User: What surface does this nanobody cover on its target, small ribosomal subunit protein bS20 from Lentisphaerota? Residues are numbered sequentially along each chain, not by an antibody scheme.

Target: MPNTPSAKKRLRSDVRRRFINRAHKSRVKTSEQRLTTAIEAADADAAKAALVVCFAELDRAAKHGTIHKNKADRKKQRLSLRVNKLA

Starting nanobody: QVQLQESGGGLVQAGGSLRLSCTTSGFTDDDYADSWFRQAPGEEREFVGEIDKDGLTTRYADSVKGRFTISRDNAKNTFYLQMNSLKTEDTAVYYCARWDFWGPTGDGLEAYDPWGQGTQVTVSS

Backbone model:
């Protein structure tokens, strides 16, 4: 039942967790948008630079538990393939 | 809420071809990949292949490489499994499933949500 002391503590922790997760989601999405823009412009140097930022944001999100490390690693592989096709 | 529905299953002779469709409904702005799995009687579901949201990247299980092709038509909200050079060991229920990057945290099959209900493919000798 959500009104017990343990349930109330869990609810407050869930609210803080959702806020942190939204922040990580936004940072990851923003970095990926910049990468997509560089790829669409066929700008290999900009795409490689944007890829480094994507990796950093994915690693940060995984460290804070927003996503599983395996999802972060799979996403990195997918993004790398997109950039490599540009070369 | 996203939903998936397979179609196109049936009976086909070995060496033949069959095309499965998976229609998606619902909206997400999340990144995702869409996958085909299959399950033969008495066996666990196994990965067949996947296609990214934009249709540019595909990946296949070794057992189907060169014979199966995944494609998508986002205007129709549909992705496909073209199966060529079918073998009797390809007989299974085929499922489509979504890997939503921001969806469930889990390993293996638990990383996929939602799943379709499945369509039977039977390859006769």
């Amino acid at each position: 039942m959500p009104n017990t002391p343990s349930a109330k503590k869990r609810l407050r922790s869930d609210v803080r967790r959702r806020f942190i997760n939204r922040a990580h989601k936004s940072r990851v999405k923003t970095s990926e948008q910049r990468l997509t823009t560089a790829i669409e412009a066929a700008d290999a140097d900009a795409a490689k630079a944007a890829l480094v930022v994507c990796f950093a944001e994915l690693d940060r999100a995984a460290k804070h538990g927003t996503i599983h490390k395996n999802k972060a690693d799979r996403k990195k592989q997918r993004l790398s393939l997109r950039v490599n096709k540009l070369a | 809420q996203v939903q998936l529905q397979e179609s196109g299953g049936g009976l086909v002779q070995a060496g033949g071809s069959l095309r499965l469709s998976c229609t998606t409904s619902g909206f997400t702005d999340d990144d995702y990949a869409d996958s085909w799995f299959r399950q033969a009687p008495g066996e666990e579901r196994e990965f067949v292949g996947e296609i990214d949201k934009d249709g540019l990247t595909t990946r296949y299980a070794d057992s189907v490489k060169g014979r199966f092709t995944i494609s998508r038509d986002n205007a129709k909200n549909t992705f496909y499994l073209q199966m060529n050079s079918l073998k009797t060991e390809d007989t299974a229920v085929y499922y489509c499933a979504r890997w939503d990057f921001w969806g469930p945290t889990g390993d293996g099959l638990e990383a996929y949500d939602p799943w379709g209900q499945g369509t039977q493919v039977t390859v006769s000798s």

Model: It covers a mostly helical surface rich in lysine and arginine, including K25, K29, K71, R74, K75 and R78. Among these lie the nonpolar V28, L58 and L81 and a short loop from G65 to H68. Every structure and outcome here is a prediction, and none rests on a binding measurement.

User: What does R59W do in the binder's CDR2?

Model: It gives a predicted loss. Binder R59 sits near target R74, so removing its positive charge might seem helpful. With tryptophan there, however, the complex cannot be modelled reliably, and the cause stays unclear. The starting sequence remains the working design.

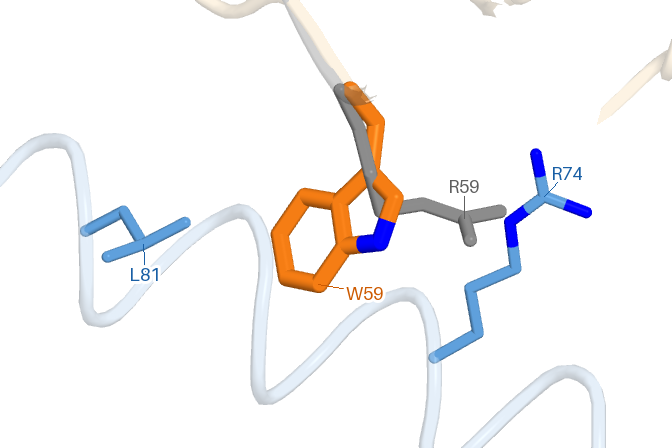
R59W overlaid on the earlier pose near target R74 and L81, with the old side chain gray, the new one orange and target residues blue. The close-ups each come from a single predicted structure, whose polar contacts are dashed; the description keeps to bonds found in a majority of the models.

User: What about D31L+D107N, in CDR1 and CDR3?

Model: The pair is expected to reduce affinity and is dropped. Binder D31 forms salt bridges with target K75 and R78, although it also lies near the acidic E32, and binder D107 hydrogen bonds to target N70. The variant's placement is uncertain. Leucine cannot make those bridges, a plausible cost, but neither change is tested alone.

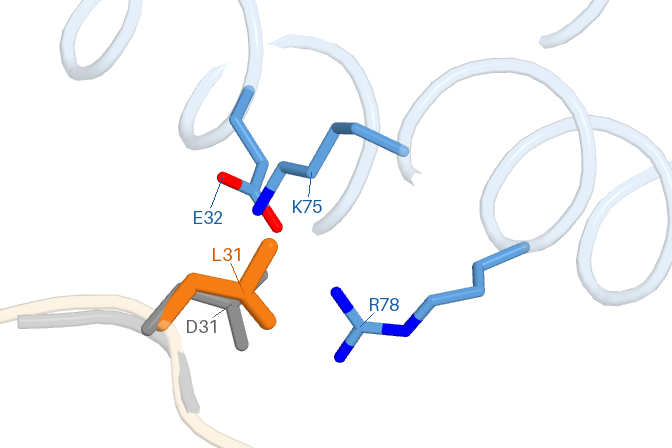
D31L overlaid on the earlier pose, with target E32, K75 and R78.

User: And E50D, in CDR2?

Model: That is a predicted gain, and it enters the working design. Both glutamate and aspartate form a salt bridge with target R74. The shorter side chain may hold the charge in place with less flexibility, though the contacts alone do not explain the difference.

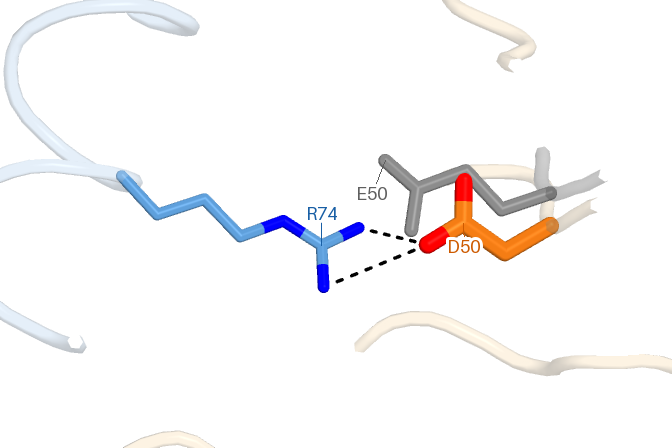
E50D beside target R74.

User: How does Y32W+R59L fare?

Model: This variant is expected to be a weaker binder and is set aside. Binder Y32, in CDR1, has no lasting contact with the target, while R59L removes the positive charge near target R74. No dependable structure emerges, so either change could be responsible.

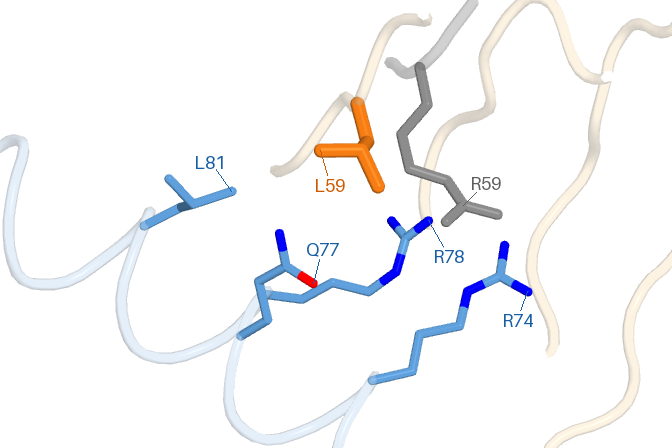
R59L with target R74, Q77, R78 and L81.

User: What happens with D31R+Y32Q, both in CDR1?

Model: The result is a predicted loss, so the working design stands. Arginine puts a positive charge where binder D31 pairs with target K75 and R78. Repulsion is a reasonable inference, but the new geometry is unresolved and Y32Q may contribute.

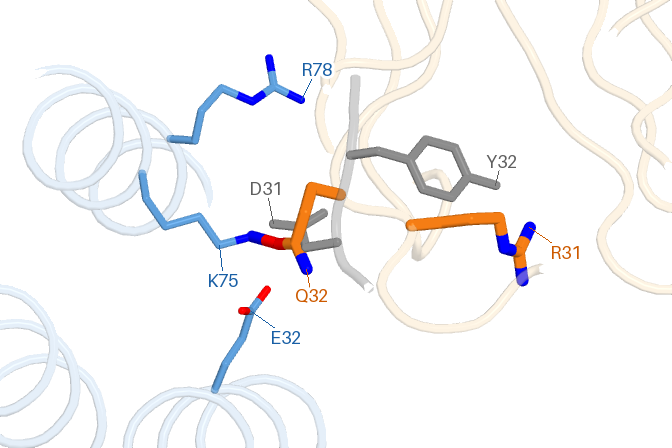
D31R+Y32Q with target E32, K75 and R78.

User: What about D30A, next door?

Model: It is expected to reduce affinity, and D30 stays. This aspartate forms a salt bridge with target K25, which alanine cannot do. The variant has no trustworthy placement, but the single change suggests that the acid is useful here.

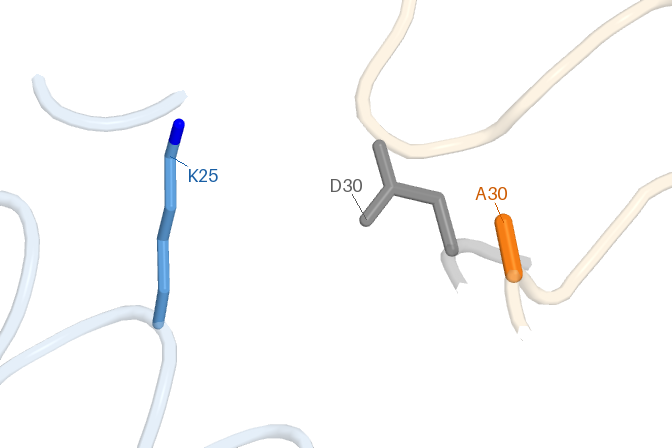
D30A beside target K25.

User: And D29Y+D52S, across CDR1 and CDR2?

Model: A large predicted loss rules this pair out. Binder D29 forms a salt bridge with target K29, while binder D52 bridges target R74 and R78 and rests against the latter. The model cannot settle on a binding arrangement for the variant. Losing charge pairs at separate parts of the surface could explain the size of the effect, though each one's share is unknown.

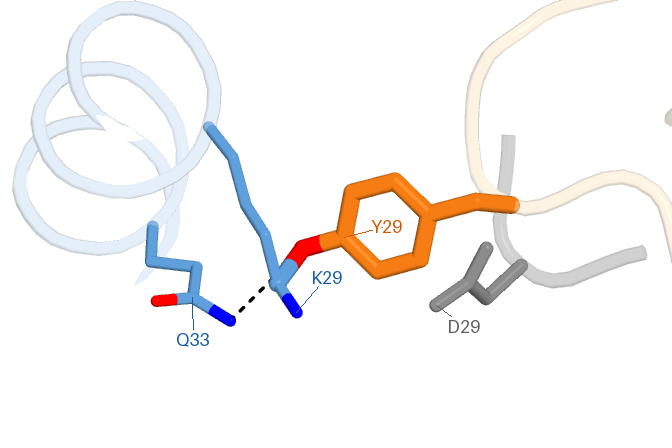
D29Y with target K29 and Q33.

User: What does D107S do in CDR3?

Model: It is expected to enhance affinity and is carried forward. In the working design, binder D107 only grazes target H68 and N70, and serine makes no persistent contact. Elsewhere, the unfavorable approach of binder D31 to target E32 disappears, so the benefit may be indirect.

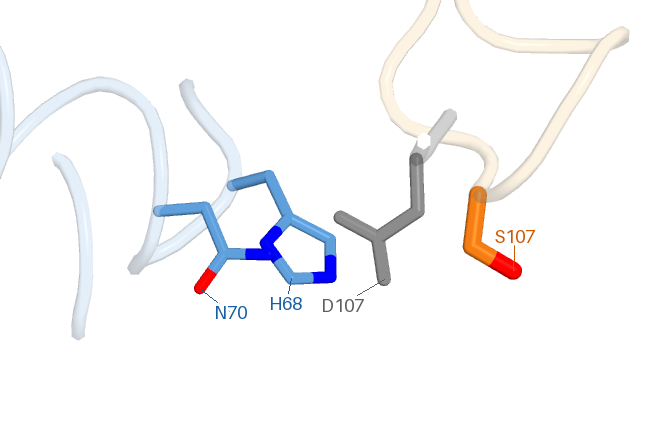
D107S with target H68 and N70.

User: What if D50E now restores the original glutamate?

Model: The reversal brings a predicted loss, and D50 is retained. The salt bridge to target R74 is again present with either acid. Comparisons in both directions thus favor aspartate, which suggests that side-chain length matters even when the charge is the same.

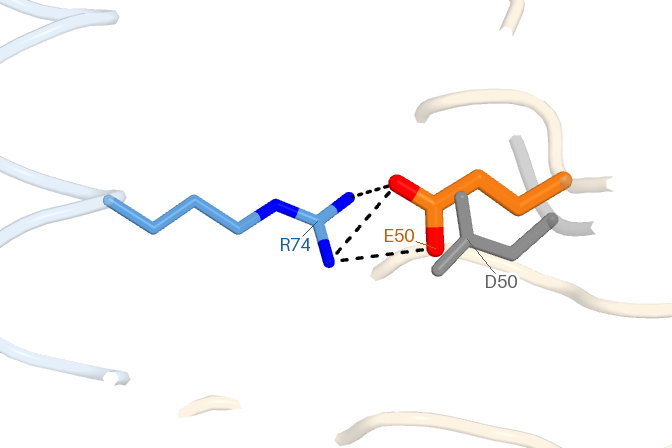
D50E beside target R74.

User: How about D31W+D52E?

Model: This is expected to be a much weaker binder and is not kept. Binder W31 lies against target R74, K75 and R78 but gives up the aspartate's salt bridges, while binder E52 still bridges R74 and R78. Elsewhere, binder W102 gains contact with target K29, and binder D30 loses its bridge to target K25. The added packing appears not to repay the lost charge pairs, although the two changes are not separated.

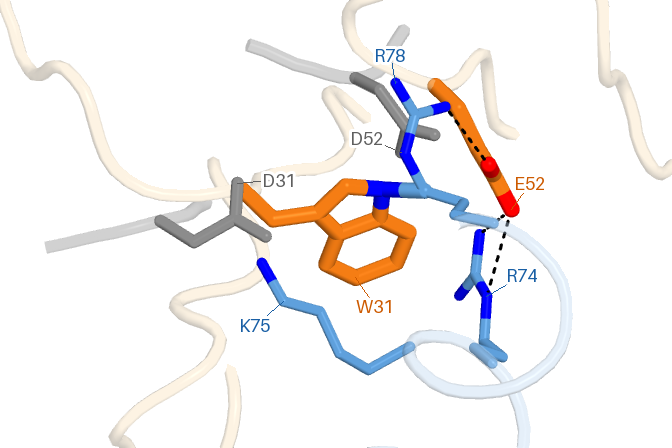
D31W+D52E with target R74, K75 and R78.

User: What comes of W102S, in CDR3?

Model: It is expected to reduce affinity sharply, so W102 stays. The tryptophan sits against target K25, V28, T66 and I67, where its broad ring can cover nonpolar side chains and the hydrocarbon part of a lysine. Serine is probably too small to do that, though the variant's position is too uncertain to confirm it.

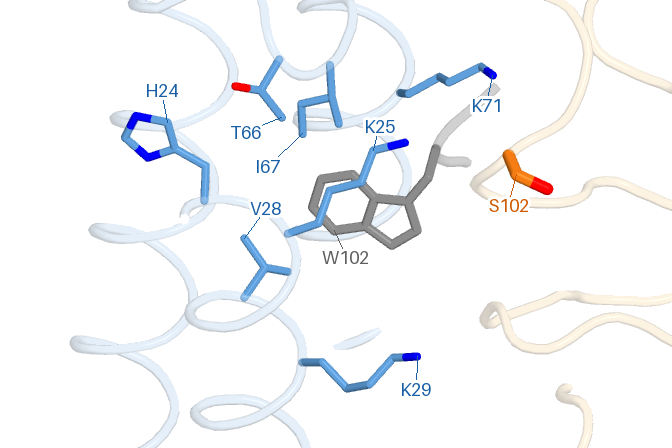
W102S with target H24, K25, V28, K29, T66, I67 and K71.

User: And G103Y, just after it?

Model: That gives a large predicted loss, and glycine is kept. Binder G103 only brushes target K71. Tyrosine reaches target R18 for a hydrogen bond, but binder F101 loses contact with target L58 and picks up R74. The bulky replacement may distort the loop and unseat that phenylalanine.

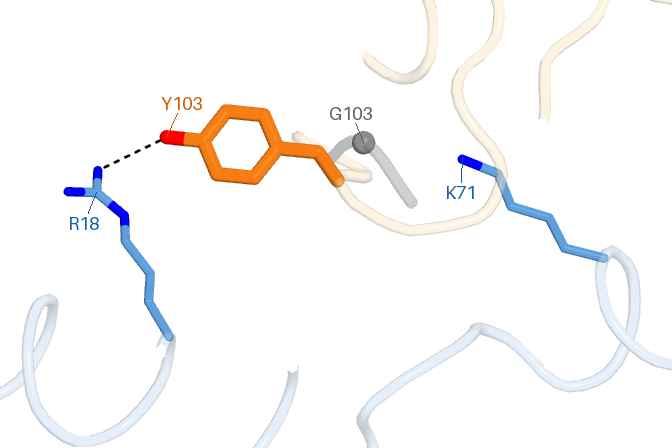
G103Y with target R18 and K71.

User: What about T57L+T105N, in CDR2 and CDR3?

Model: The variant is expected to be a stronger binder and becomes the working design. Binder T57 has no stable contact, whereas leucine nestles against target Q77, R78 and L81. Binder T105 only skims the target loop, whereas asparagine hydrogen bonds to the backbone of T66 and H68, lies against I67 and H68, and hydrogen bonds to K71.

Binder D54 also gains a salt bridge with target R78, and binder F101 and G103 gain backbone hydrogen bonds to target K71. Both changes look chemically suitable, one adding nonpolar surface and the other an amide for the loop backbone, so neither gets sole credit.

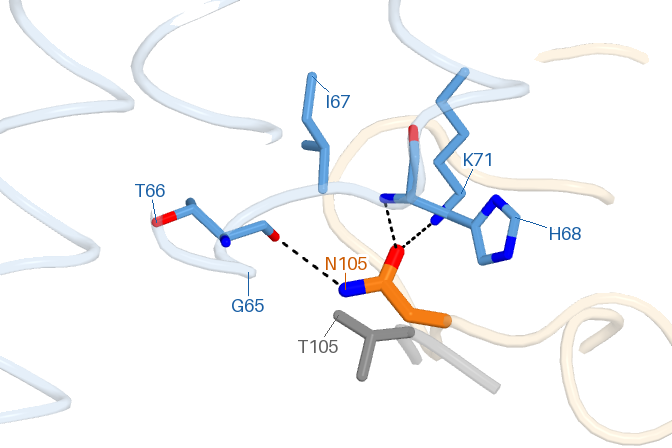
T105N with target G65, T66, I67, H68 and K71.

User: How does the reversal S107D fare in this setting?

Model: It is a predicted loss, so serine remains. Binder S107 makes glancing contact with target H68, and aspartate does so with H68 and N70. These faint contacts explain little, but the preference agrees with the earlier D107S trial.

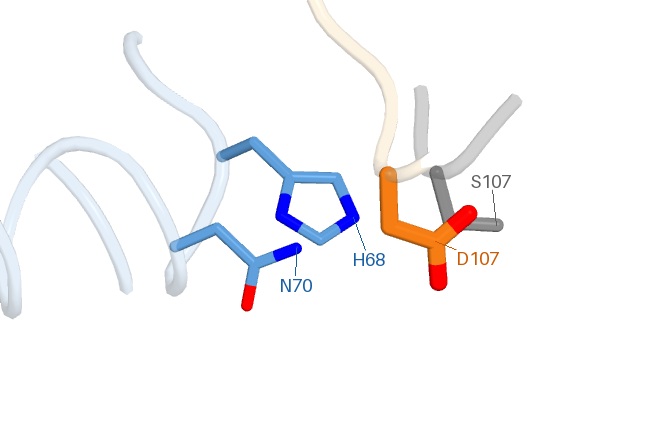
S107D with target H68 and N70.

User: What does T58G+N105P do?

Model: Together they are expected to reduce affinity, and the pair is discarded. Binder position 58, in CDR2, goes from no regular contact to a light touch on target R74. Binder P105 only skims the target loop and lacks asparagine's hydrogen bonds, a likely cost that this trial does not isolate. Also lost are the packing of binder D31 and W99 against target K75 and N70, respectively, and the backbone hydrogen bond from binder P104 to target K71.

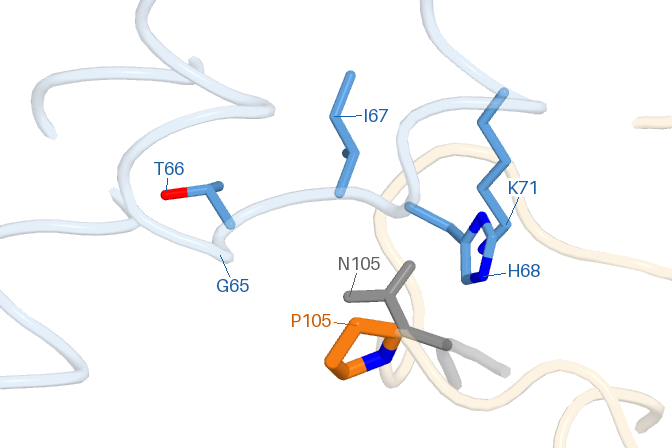
N105P with target G65, T66, I67, H68 and K71.

User: And T58G+W99K?

Model: This pair yields a predicted gain, and both changes join the working design. Binder G58 again grazes target R74. In CDR3, W99 rests against target N70, K71 and R74, while lysine hardly reaches K71. Binder D31 also loses its packing against target K75, and binder P104 and N105 lose hydrogen bonds to target K71. The contacts do not explain the gain, and neither change is tested by itself.

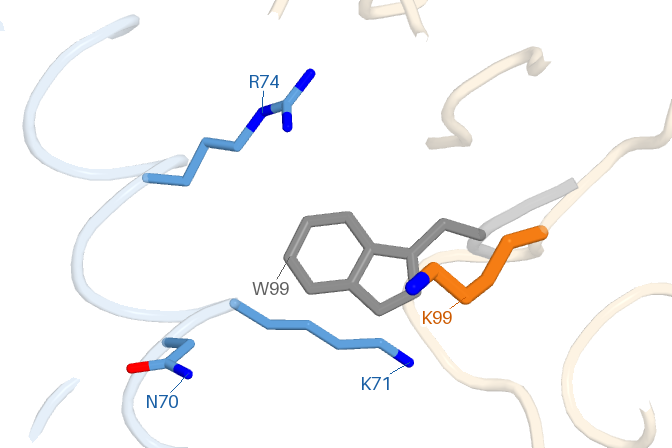
W99K with target N70, K71 and R74.

User: What happens with F101A, in CDR3?

Model: The predicted loss is large, and F101 stays. Its ring fits against target L58, I67, K71 and K75, and its backbone hydrogen bonds to K71. The alanine variant cannot be placed with confidence, but a methyl group would presumably leave much of that nonpolar site unfilled.

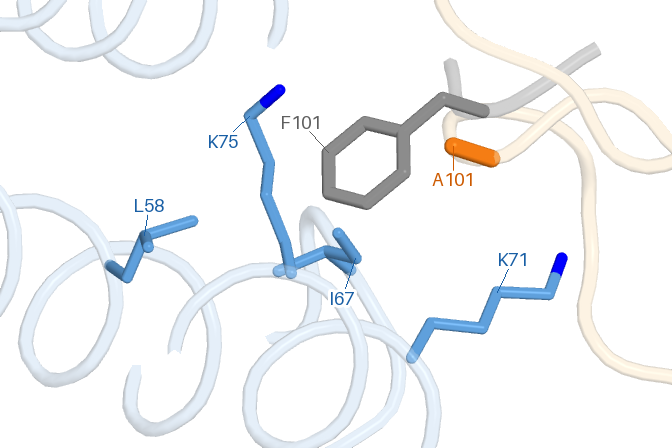
F101A with target L58, I67, K71 and K75.

User: And W102N?

Model: It is expected to make a far weaker binder, leaving the working design as it is. Tryptophan covers target K25, V28, T66 and I67, and no reliable arrangement is found with asparagine. As with serine, a small polar side chain seems unable to replace the large ring.

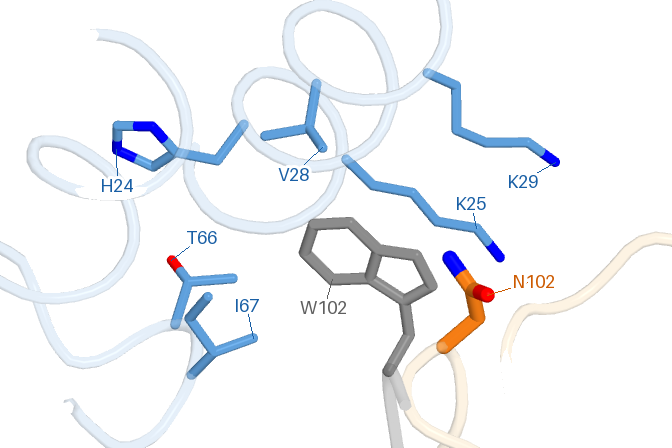
W102N overlaid on the earlier pose, with target H24, K25, V28, K29, T66 and I67.

User: Which design comes out best overall?

Model: It is the one carrying E50D+T57L+T58G+W99K+T105N+D107S. It is expected to be a much stronger binder than the starting nanobody, and its interface is modelled with confidence.

Final nanobody: QVQLQESGGGLVQAGGSLRLSCTTSGFTDDDYADSWFRQAPGEEREFVGDIDKDGLLGRYADSVKGRFTISRDNAKNTFYLQMNSLKTEDTAVYYCARKDFWGPNGSGLEAYDPWGQGTQVTVSS

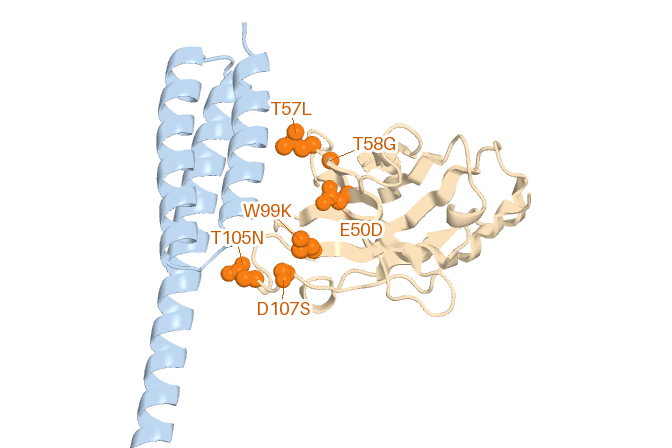
The whole final complex, with the target pale blue, the binder pale orange and side chains that differ from the start as orange spheres.

User: So what does this target want from a binder?

Model: The predictions favor aromatic anchors supported by acidic side chains. Binder F101 fits against target L58 and I67, and binder W102 covers the patch around target V28. Binder D29 and D30 pair with target K25 or K29, while binder D31, D50, D52 and D54 meet the cluster of target R74, K75 and R78. At position 50, aspartate is preferred to glutamate.

They also favor, as a pair, a nonpolar binder L57 near target L81 and a hydrogen-bonding binder N105 against the target loop. Binder G58 and K99 are likewise supported only together, for no clear reason.

The changes to avoid are shrinking the aromatic anchors, putting bulk at binder G103 and removing acids that form salt bridges. Charge alone is an incomplete guide, however: serine is favored over aspartate at binder position 107, and both variants that replace binder R59 give predicted losses despite its closeness to target R74.